# A Minibinder Against the Flagellar Chaperone FliS

The starting design was a 79-residue minibinder that laid three helices and their loops across FliS, a flagellar secretion chaperone from Actinomycetota. Nothing was tested at the bench: all structures and effects on binding are a model's predictions.

Target sequence: MSSYAAPRAARDAYRDNAVLTASPAGLVVMLYDGIGRFLRQAAAAMEDGDRATASARMQRAEAIISELQVTLDHERGGEISGRLAEIYGFWRRHLDAARVEQDPTKLRHVISQAAELRGAFAAISG

Starting design: MLKEFDFDDLFDFNNDEFDEFFQELVKFLADSNFNKAEKSEEVGKYFRIKDLKDIAEYFINKDFFFDDDFDEELEEELK

Here is the predicted structure of the unmutated complex.
Amino acid sequence: MSSYAAPRAARDAYRDNAVLTASPAGLVVMLYDGIGRFLRQAAAAMEDGDRATASARMQRAEAIISELQVTLDHERGGEISGRLAEIYGFWRRHLDAARVEQDPTKLRHVISQAAELRGAFAAISG
Amino acid sequence: MLKEFDFDDLFDFNNDEFDEFFQELVKFLADSNFNKAEKSEEVGKYFRIKDLKDIAEYFINKDFFFDDDFDEELEEELK
Repeated sequence: MSSYAAPRAARDAYRDNAVLTASPAGLVVMLYDGIGRFLRQAAAAMEDGDRATASARMQRAEAIISELQVTLDHERGGEISGRLAEIYGFWRRHLDAARVEQDPTKLRHVISQAAELRGAFAAISG
Repeated sequence: MLKEFDFDDLFDFNNDEFDEFFQELVKFLADSNFNKAEKSEEVGKYFRIKDLKDIAEYFINKDFFFDDDFDEELEEELK
């Protein structure tokens, strides 16, 4: 086996342990951090005129948002899950508009909201 | 209690109305009187926990978050 396979296996083991031990709120925090990072990268790319990079980074954030939305438990979560679904829907539509318009301010709006929700969930996860 | 909102038009919410809706949820989550364990169980109601772990493992682990420089960065640290 090549040498880079061993570093990948070690990194996978560290990531798997963090996910295995994280609380539900901690998992949500980790996913929101990913959304924030990718959208910051996309906003920087837009400011540089690099549409291809902006689109690729936005696609990664949109994938996370879409999976969060489909993971919601509306039966047990009720109104709160419904409100989260509306927020994720708003984020996706806002990102679609940002892509068409190449408007980094719409990305920063979503980044700010993700950071606020992340903060609320982080306080829960401790 | 959360304020009830009318969401008939999903295409382009008034930003002020959506910001109020958003802030109300954030305040509710932040202002909960529950201890840490009760809050964690409450979040477990909002998401299907098994599915949440599956997507976190997929996205956080490597192929999505760190695929473009994952192996090269780790190799440099191990040299």

The binder's first helix set F18, F22, L25 and L29 against a hydrophobic stretch of the target that included L84, I87, L117 and F121. Its second helix ended in backbone hydrogen bonds to the target's D73, R76 and G77. The third lay along the target's P24, L27 and L31, and the loop beyond it reached the target's F38.

Each variant was made from, and compared with, the best design so far, called the reference. All mutations were in the binder.

## L10->Y/K45->P/E57->M

Under the L10->Y/K45->P/E57->M variant, interaction with the target was predicted to be disfavoured. No reliable binding pose emerged. The binder's L10 had rested on the target's E86, while K45 had formed a backbone hydrogen bond with the target's G77. Proline lacks an amide hydrogen and restricts the backbone, making it a plausible cause, although it was not tested alone.

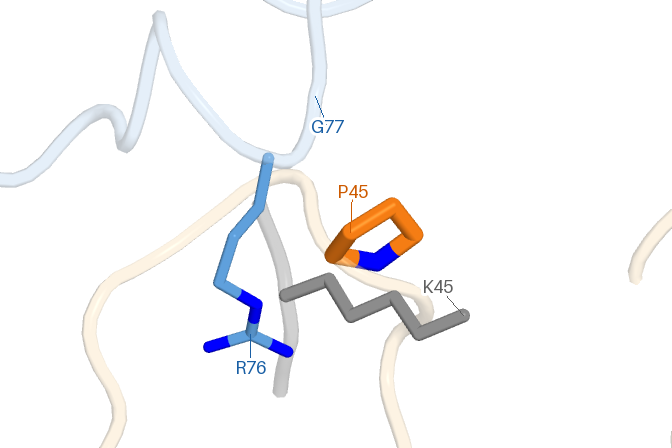
K45->P near the target's R76 and G77, with the old side chain gray, the new one orange and target residues blue. Dashes in these pictures mark polar contacts in a single prediction; the text counts only contacts that most of the models share.

## F64->Y/F70->L

Engineered into the reference, F64->Y/F70->L preserved predicted binding. In the binder's loop, F64 had packed against the target's F38, R60 and I64, whereas tyrosine only grazed the target's R37. Position 70 made no lasting contact either way. The contacts do not explain why the lost packing cost so little.

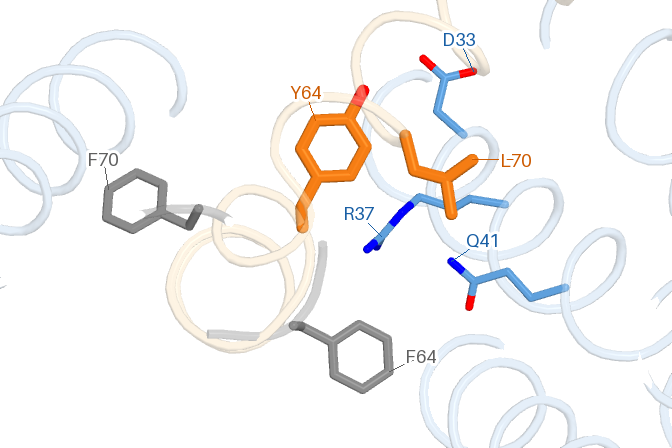
F64->Y/F70->L with the target's D33, R37 and Q41, the old binder superimposed on the new pose.

## L10->F/K39->L/F59->K

L10->F/K39->L/F59->K appeared detrimental to predicted binding, and the complex could not be placed with confidence. On the binder's third helix, F59 had covered the target's L31, A63, I64 and E67, a largely nonpolar patch probably ill suited to lysine. However, K39 had also touched the target, at I124, and both variants with an aromatic residue at position 10 lacked a reliable pose.

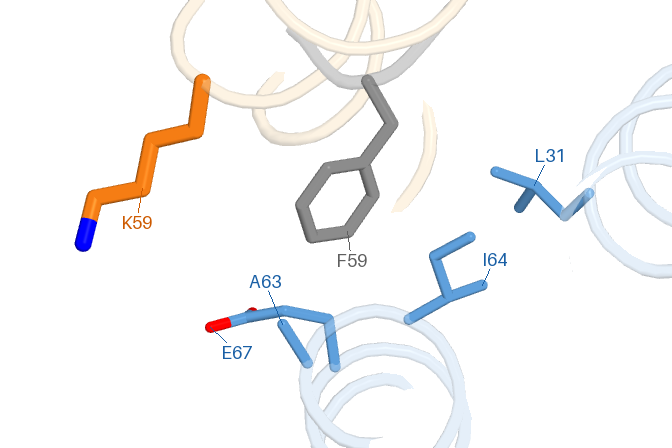
F59->K with the target's L31, A63, I64 and E67, the variant superimposed on the earlier pose.

## E57->A/F70->V

With E57->A/F70->V, the modelled interaction was essentially unaffected. Alanine, like glutamate, merely brushed the target's V19, and position 70 still had no steady partner. Both sites lay at the margins of this interface, which may explain their tolerance.

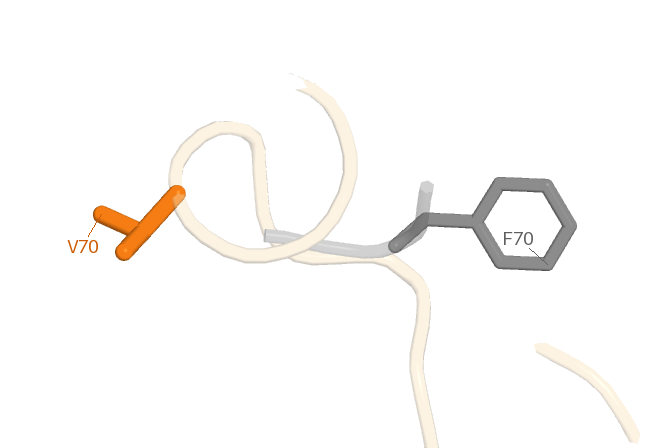
F70->V, with the old binder superimposed on the new pose and no target residue close enough to draw.

## F7->I/G44->A

Introducing F7->I/G44->A left predicted binding about the same. The binder lost a glancing contact between F7 and the target's E86, along with the backbone hydrogen bond from G44, in its second helix, to the target's R76. A salt bridge appearing between the binder's E73 and the target's R37 may have compensated.

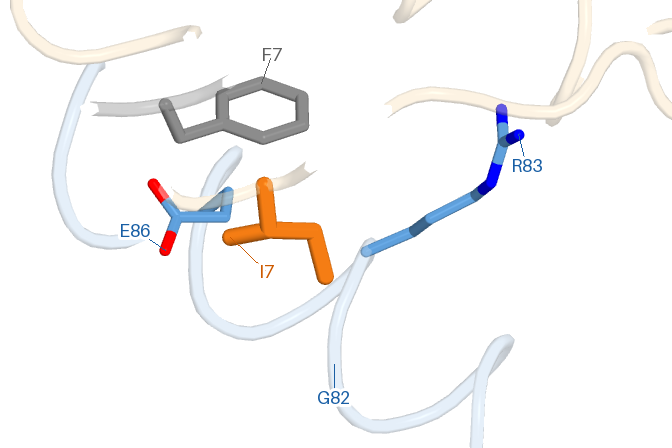
F7->I beside the target's G82, R83 and E86.

## F13->Y/E75->F

F13->Y/E75->F appeared inconsequential for computed binding. Neither position, in the first and fourth helices respectively, engaged the target consistently before or after mutation. The starting design therefore remained the reference.

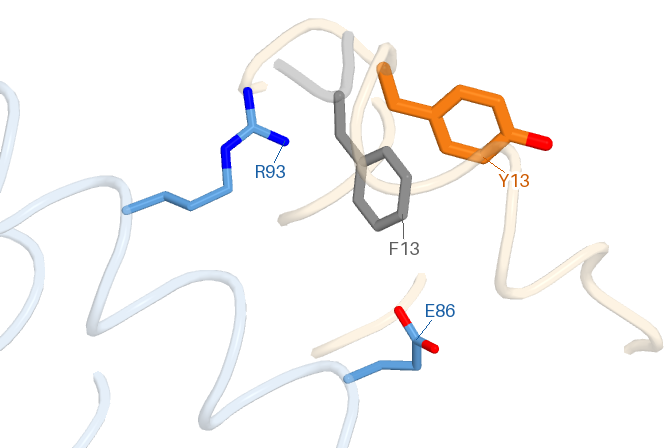
F13->Y near the target's E86 and R93.

## D19->E/S40->N/Y46->W

Under the D19->E/S40->N/Y46->W variant, interaction was predicted to be favoured, and all three mutations were carried forward.

In the binder's second helix, S40 had scarcely reached the target. The longer asparagine hydrogen-bonded to the target's S23 and to the backbone of A25 and I124. W46 kept the tyrosine's backbone bonds and its packing on the target's I80, while its larger ring extended to F121. These gains probably outweighed the change in the first helix, where E19 gave up hydrogen bonds to the target's H109 and Q113 and approached the like-charged E116.

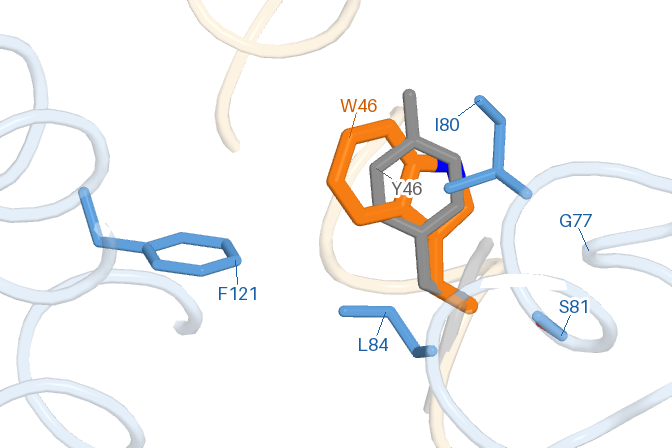
Y46->W among the target's G77, I80, S81, L84 and F121.

## N40->S/F65->L

Built into the new reference, N40->S/F65->L loosened predicted binding. Restoring serine removed the asparagine's hydrogen bonds, leaving only faint contact with the target's S23, P24, A25 and I124. In the loop, L65 kept the packing on the target's F38 and added a backbone bond to R37. The reversion thus seemed the likelier cause, consistent with a need for polar reach at position 40.

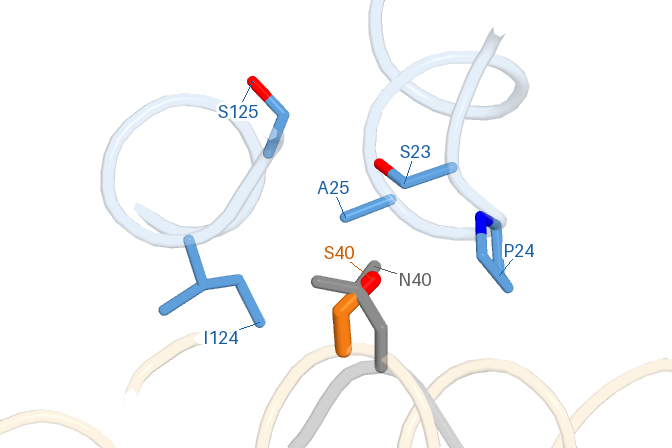
N40->S with the target's S23, P24, A25, I124 and S125.

## F13->L/K53->F

F13->L/K53->F appeared to weaken modelled binding. In this reference, the binder's F13 had come to rest on the target's E86, I87 and F90, and the smaller leucine lost those contacts. On the third helix, F53 packed against the target's L27 just as lysine had, exchanging a charge for a ring without finding another partner. Either change could have contributed.

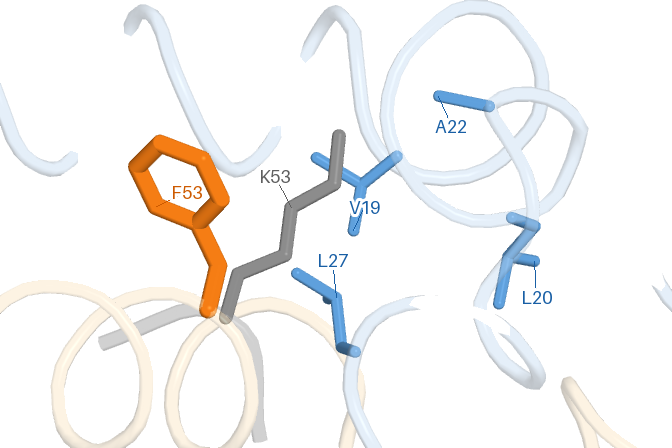
K53->F near the target's V19, L20, A22 and L27.

## N15->S/F18->V/F22->L

With N15->S/F18->V/F22->L, the computed interaction was favoured, and this variant became the reference.

All three first-helix side chains shrank. S15 traded a hydrogen bond to the target's H109 for packing on F90. V18 covered the target's I87 and F90, where phenylalanine had spread from I87 to Q113, E116 and L117. L22 kept the target's E116 and L117 and added Q113. The binder's E19 and Q23 also gained hydrogen bonds, to the target's Q113 and E116 respectively, suggesting that less bulk let the helix seat better.

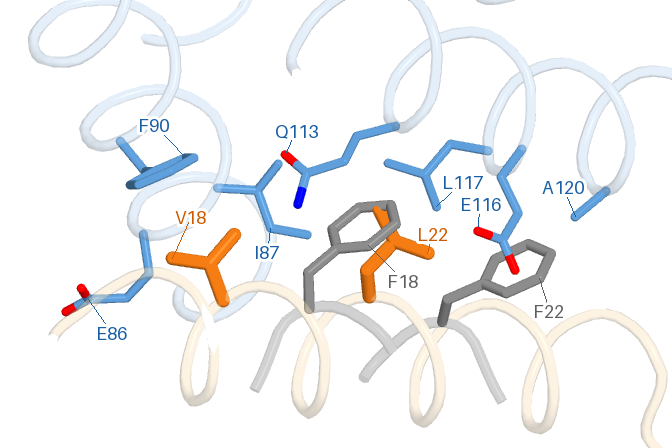
F18->V/F22->L against the target's I87, F90, Q113, E116, L117 and neighbouring residues.

## S15->L/V43->Y/A56->V

Engineered into the reference, S15->L/V43->Y/A56->V greatly loosened predicted binding. Yet each new side chain touched more of the target: L15 added H109, Y43 added A25 and I124, and V56 exchanged V19 for L27 and M30.

Meanwhile, hydrogen bonds from the binder's N40 to the target's S23, and from its E19 to the target's Q113, disappeared. Tyrosine may have been too large for the space valine filled between the target's P24 and F121, disturbing the nearby N40, though its effect was not isolated.

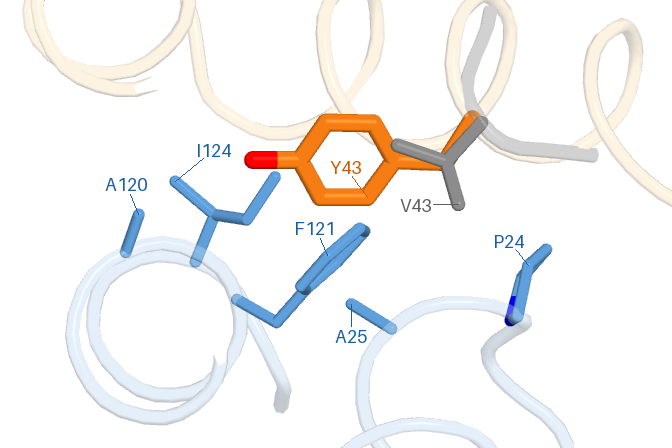
V43->Y among the target's P24, A25, A120, F121 and I124.

## Q23->Y/L29->I/E57->Y

Q23->Y/L29->I/E57->Y appeared harmful to predicted binding. In the first helix, Y23 lost glutamine's hydrogen bond to the target's E116 and found no substitute. I29 kept the target's A120 and F121 and added I124, while Y57 replaced a like-charge approach to the target's D16 with packing. The lost hydrogen bond was the clearest cost, although β-branched isoleucine also suits a helix less well than leucine.

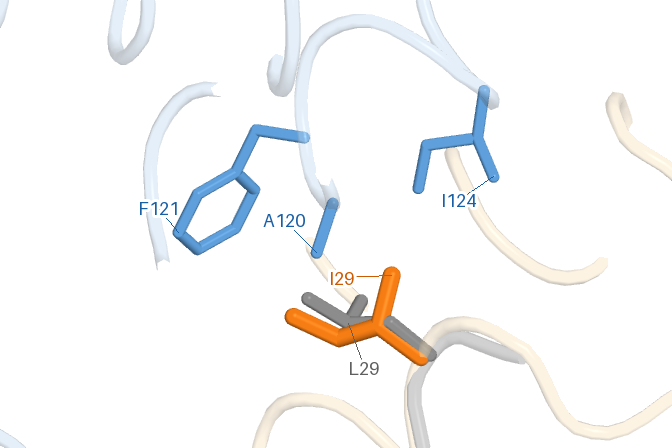
L29->I beside the target's A120, F121 and I124.

## L22->V/R48->S/D68->R

Under the L22->V/R48->S/D68->R variant, interaction was expected to be unaffected, and the reference was retained. V22 still packed on the target's Q113 and L117. S48 lost arginine's packing but kept the backbone bond to the target's T71, which may be what mattered in this loop. Reversing the charge at position 68 broke a salt bridge with the target's R8, with no evident net penalty.

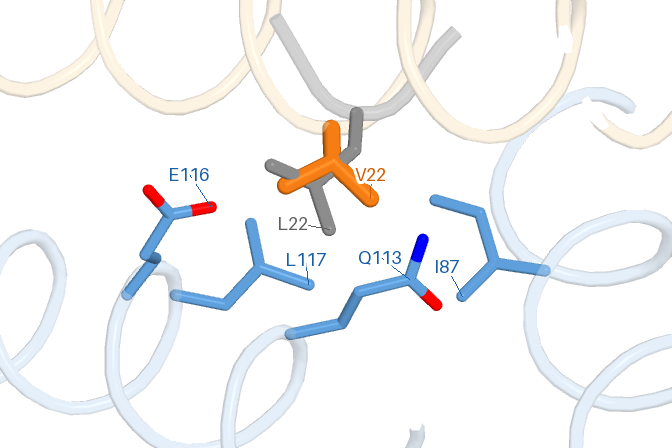
L22->V with the target's I87, Q113, E116 and L117.

## L25->W/F47->W/D67->S

Introducing L25->W/F47->W/D67->S loosened computed binding. In the first helix, W25 left the target's L84 and spread over I80, A120 and F121. In the loop after the second helix, W47 added the target's L68, T71 and F121 to the phenylalanine's contacts. S67 gained a hydrogen bond to the target's R60.

The binder's E19 and Q23, however, lost their hydrogen bonds. Two tryptophans converging on the target's F121 may have crowded the first helix out of position.

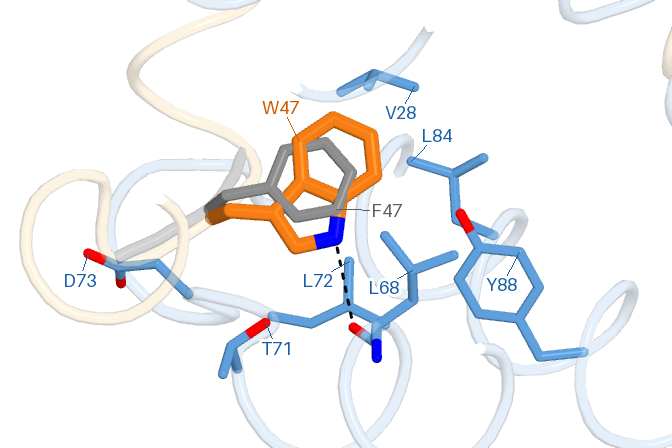
F47->W among the target's V28, L68, T71, L72, L84 and neighbouring residues.

## F21->Y/K53->R/N61->R

F21->Y/K53->R/N61->R appeared beneficial to predicted binding and was carried forward. Y21 kept the same target partners, R83, E86 and I87, while R61 lost asparagine's hydrogen bond to the target's D16.

The conspicuous gain was at position 53. Lysine had only packed on the target's L27, whereas arginine also hydrogen-bonded to the backbone of V19, L20 and A22. A guanidinium group can serve several carbonyls at a helix end, which the phenylalanine tried earlier could not, so R53 probably contributed most.

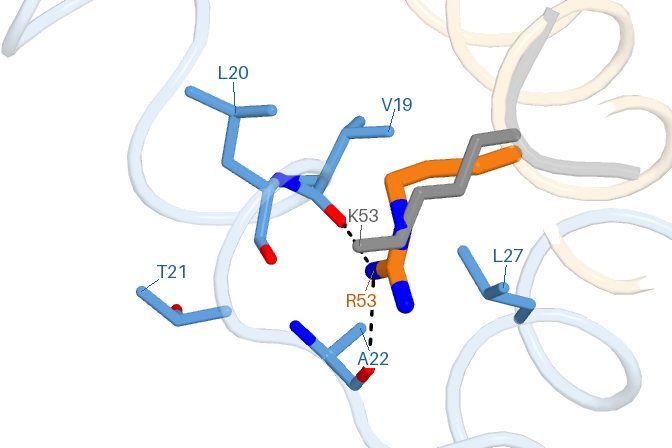
K53->R with the target's V19, L20, T21, A22 and L27.

## D63->G/D71->L

With D63->G/D71->L, the modelled interaction was effectively unchanged, and neither mutation was kept. Glycine removed the loop's contact from position 63 to the target's F38, and L71, in the fourth helix, only skimmed the target's R11. Neither aspartate seemed essential.

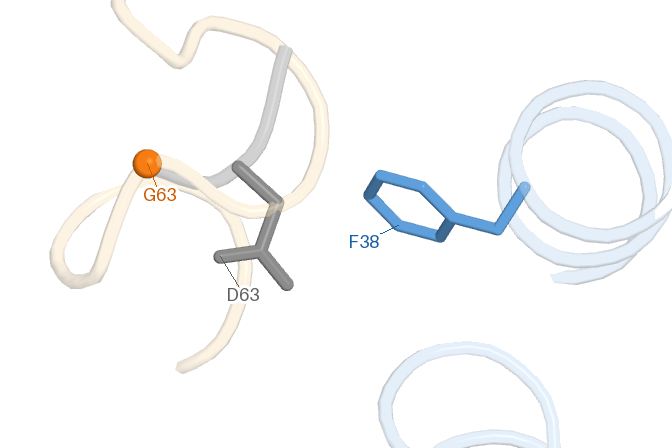
D63->G near the target's F38.

## S15->E/A56->I

Built into the reference, S15->E/A56->I tightened predicted binding, and both mutations were retained. On the third helix, alanine had touched only the target's L31, while isoleucine also reached V19, L27 and M30. E15 extended from the target's F90 to H109.

Filling the nonpolar hollow at position 56 plausibly helped. Yet L15 and V56 had made similar contacts in a variant that fared far worse, so either their chemistry differed in important ways or the accompanying Y43 masked a benefit.

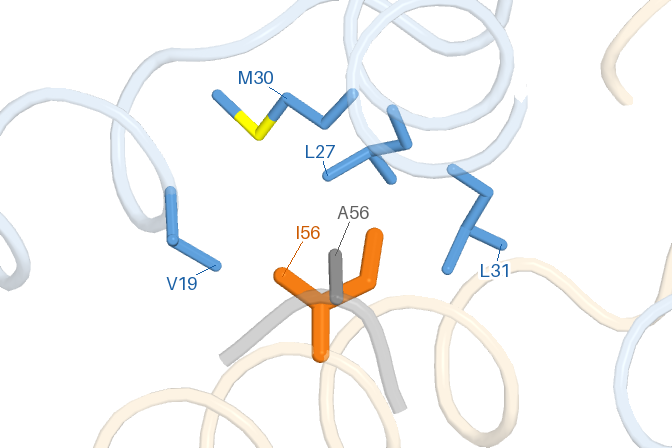
A56->I against the target's V19, L27, M30 and L31.

## R48->T/I49->L/F65->W

R48->T/I49->L/F65->W appeared detrimental to computed binding. T48 still bonded to the target's T71 but lost arginine's hydrogen bonds to the backbone of V70 and L72. L49 added the target's L27, and W65 gained packing on the target's M30, L31 and I64 and a hydrogen bond to Y14.

Since serine had been tolerated at position 48 in an earlier reference, losing arginine was not a sufficient explanation. The binder's I56 lost touch with the target's L27, hinting that the new side chains displaced the third helix.

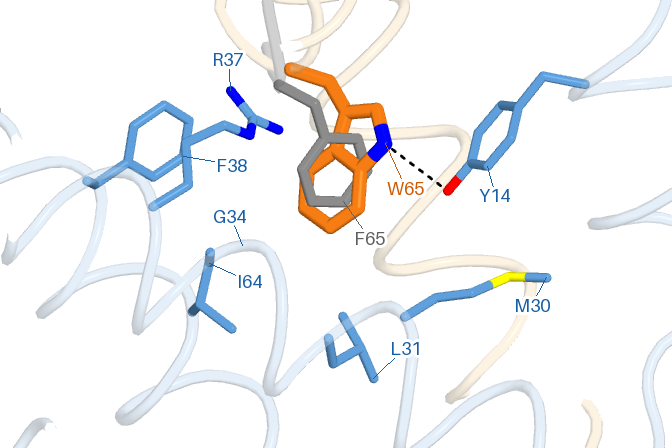
F65->W among the target's Y14, M30, L31, G34, R37, F38 and I64.

## The final design

The best design overall was the S15->E/A56->I variant. Relative to the start it carried N15->E/F18->V/D19->E/F21->Y/F22->L/S40->N/Y46->W/K53->R/A56->I/N61->R. Its predicted binding was far better, and its interface was modelled with confidence.

Final design: MLKEFDFDDLFDFNEDEVEEYLQELVKFLADSNFNKAEKNEEVGKWFRIKDLRDIIEYFIRKDFFFDDDFDEELEEELK

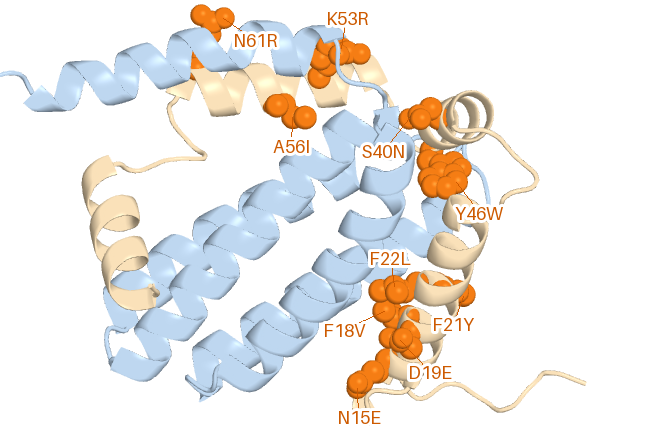
The final complex, with the target pale blue, the binder pale orange and side chains differing from the start as orange spheres.

## What FliS wants from a binder

The predictions favoured modest aliphatic side chains at binder positions 18, 22, 25 and 29, along the target's L84, I87, L117 and F121, flanked by hydrogen bonds from the binder's E19 and Q23. They favoured a compact residue at 43, tryptophan at 46, and phenylalanine at 47 beside the backbone pairing with the target's T71 and D73. On the third helix, the binder's L52, I56 and F59 supplied nonpolar cover around the target's L31.

Polar side chains long enough to reach the target's backbone, asparagine at 40 and arginine at 53, accompanied predicted gains. Positions 7, 63, 70, 71 and 75 tolerated change.

The predictions argued against proline at 45, lysine at 59, aromatics at 10, and bulkier rings at 25, 43, 47 and 65, although each was tested only alongside other mutations. Added bulk repeatedly bought local contacts while existing ones slipped elsewhere, so the favoured designs filled available space and preserved the surrounding hydrogen bonds.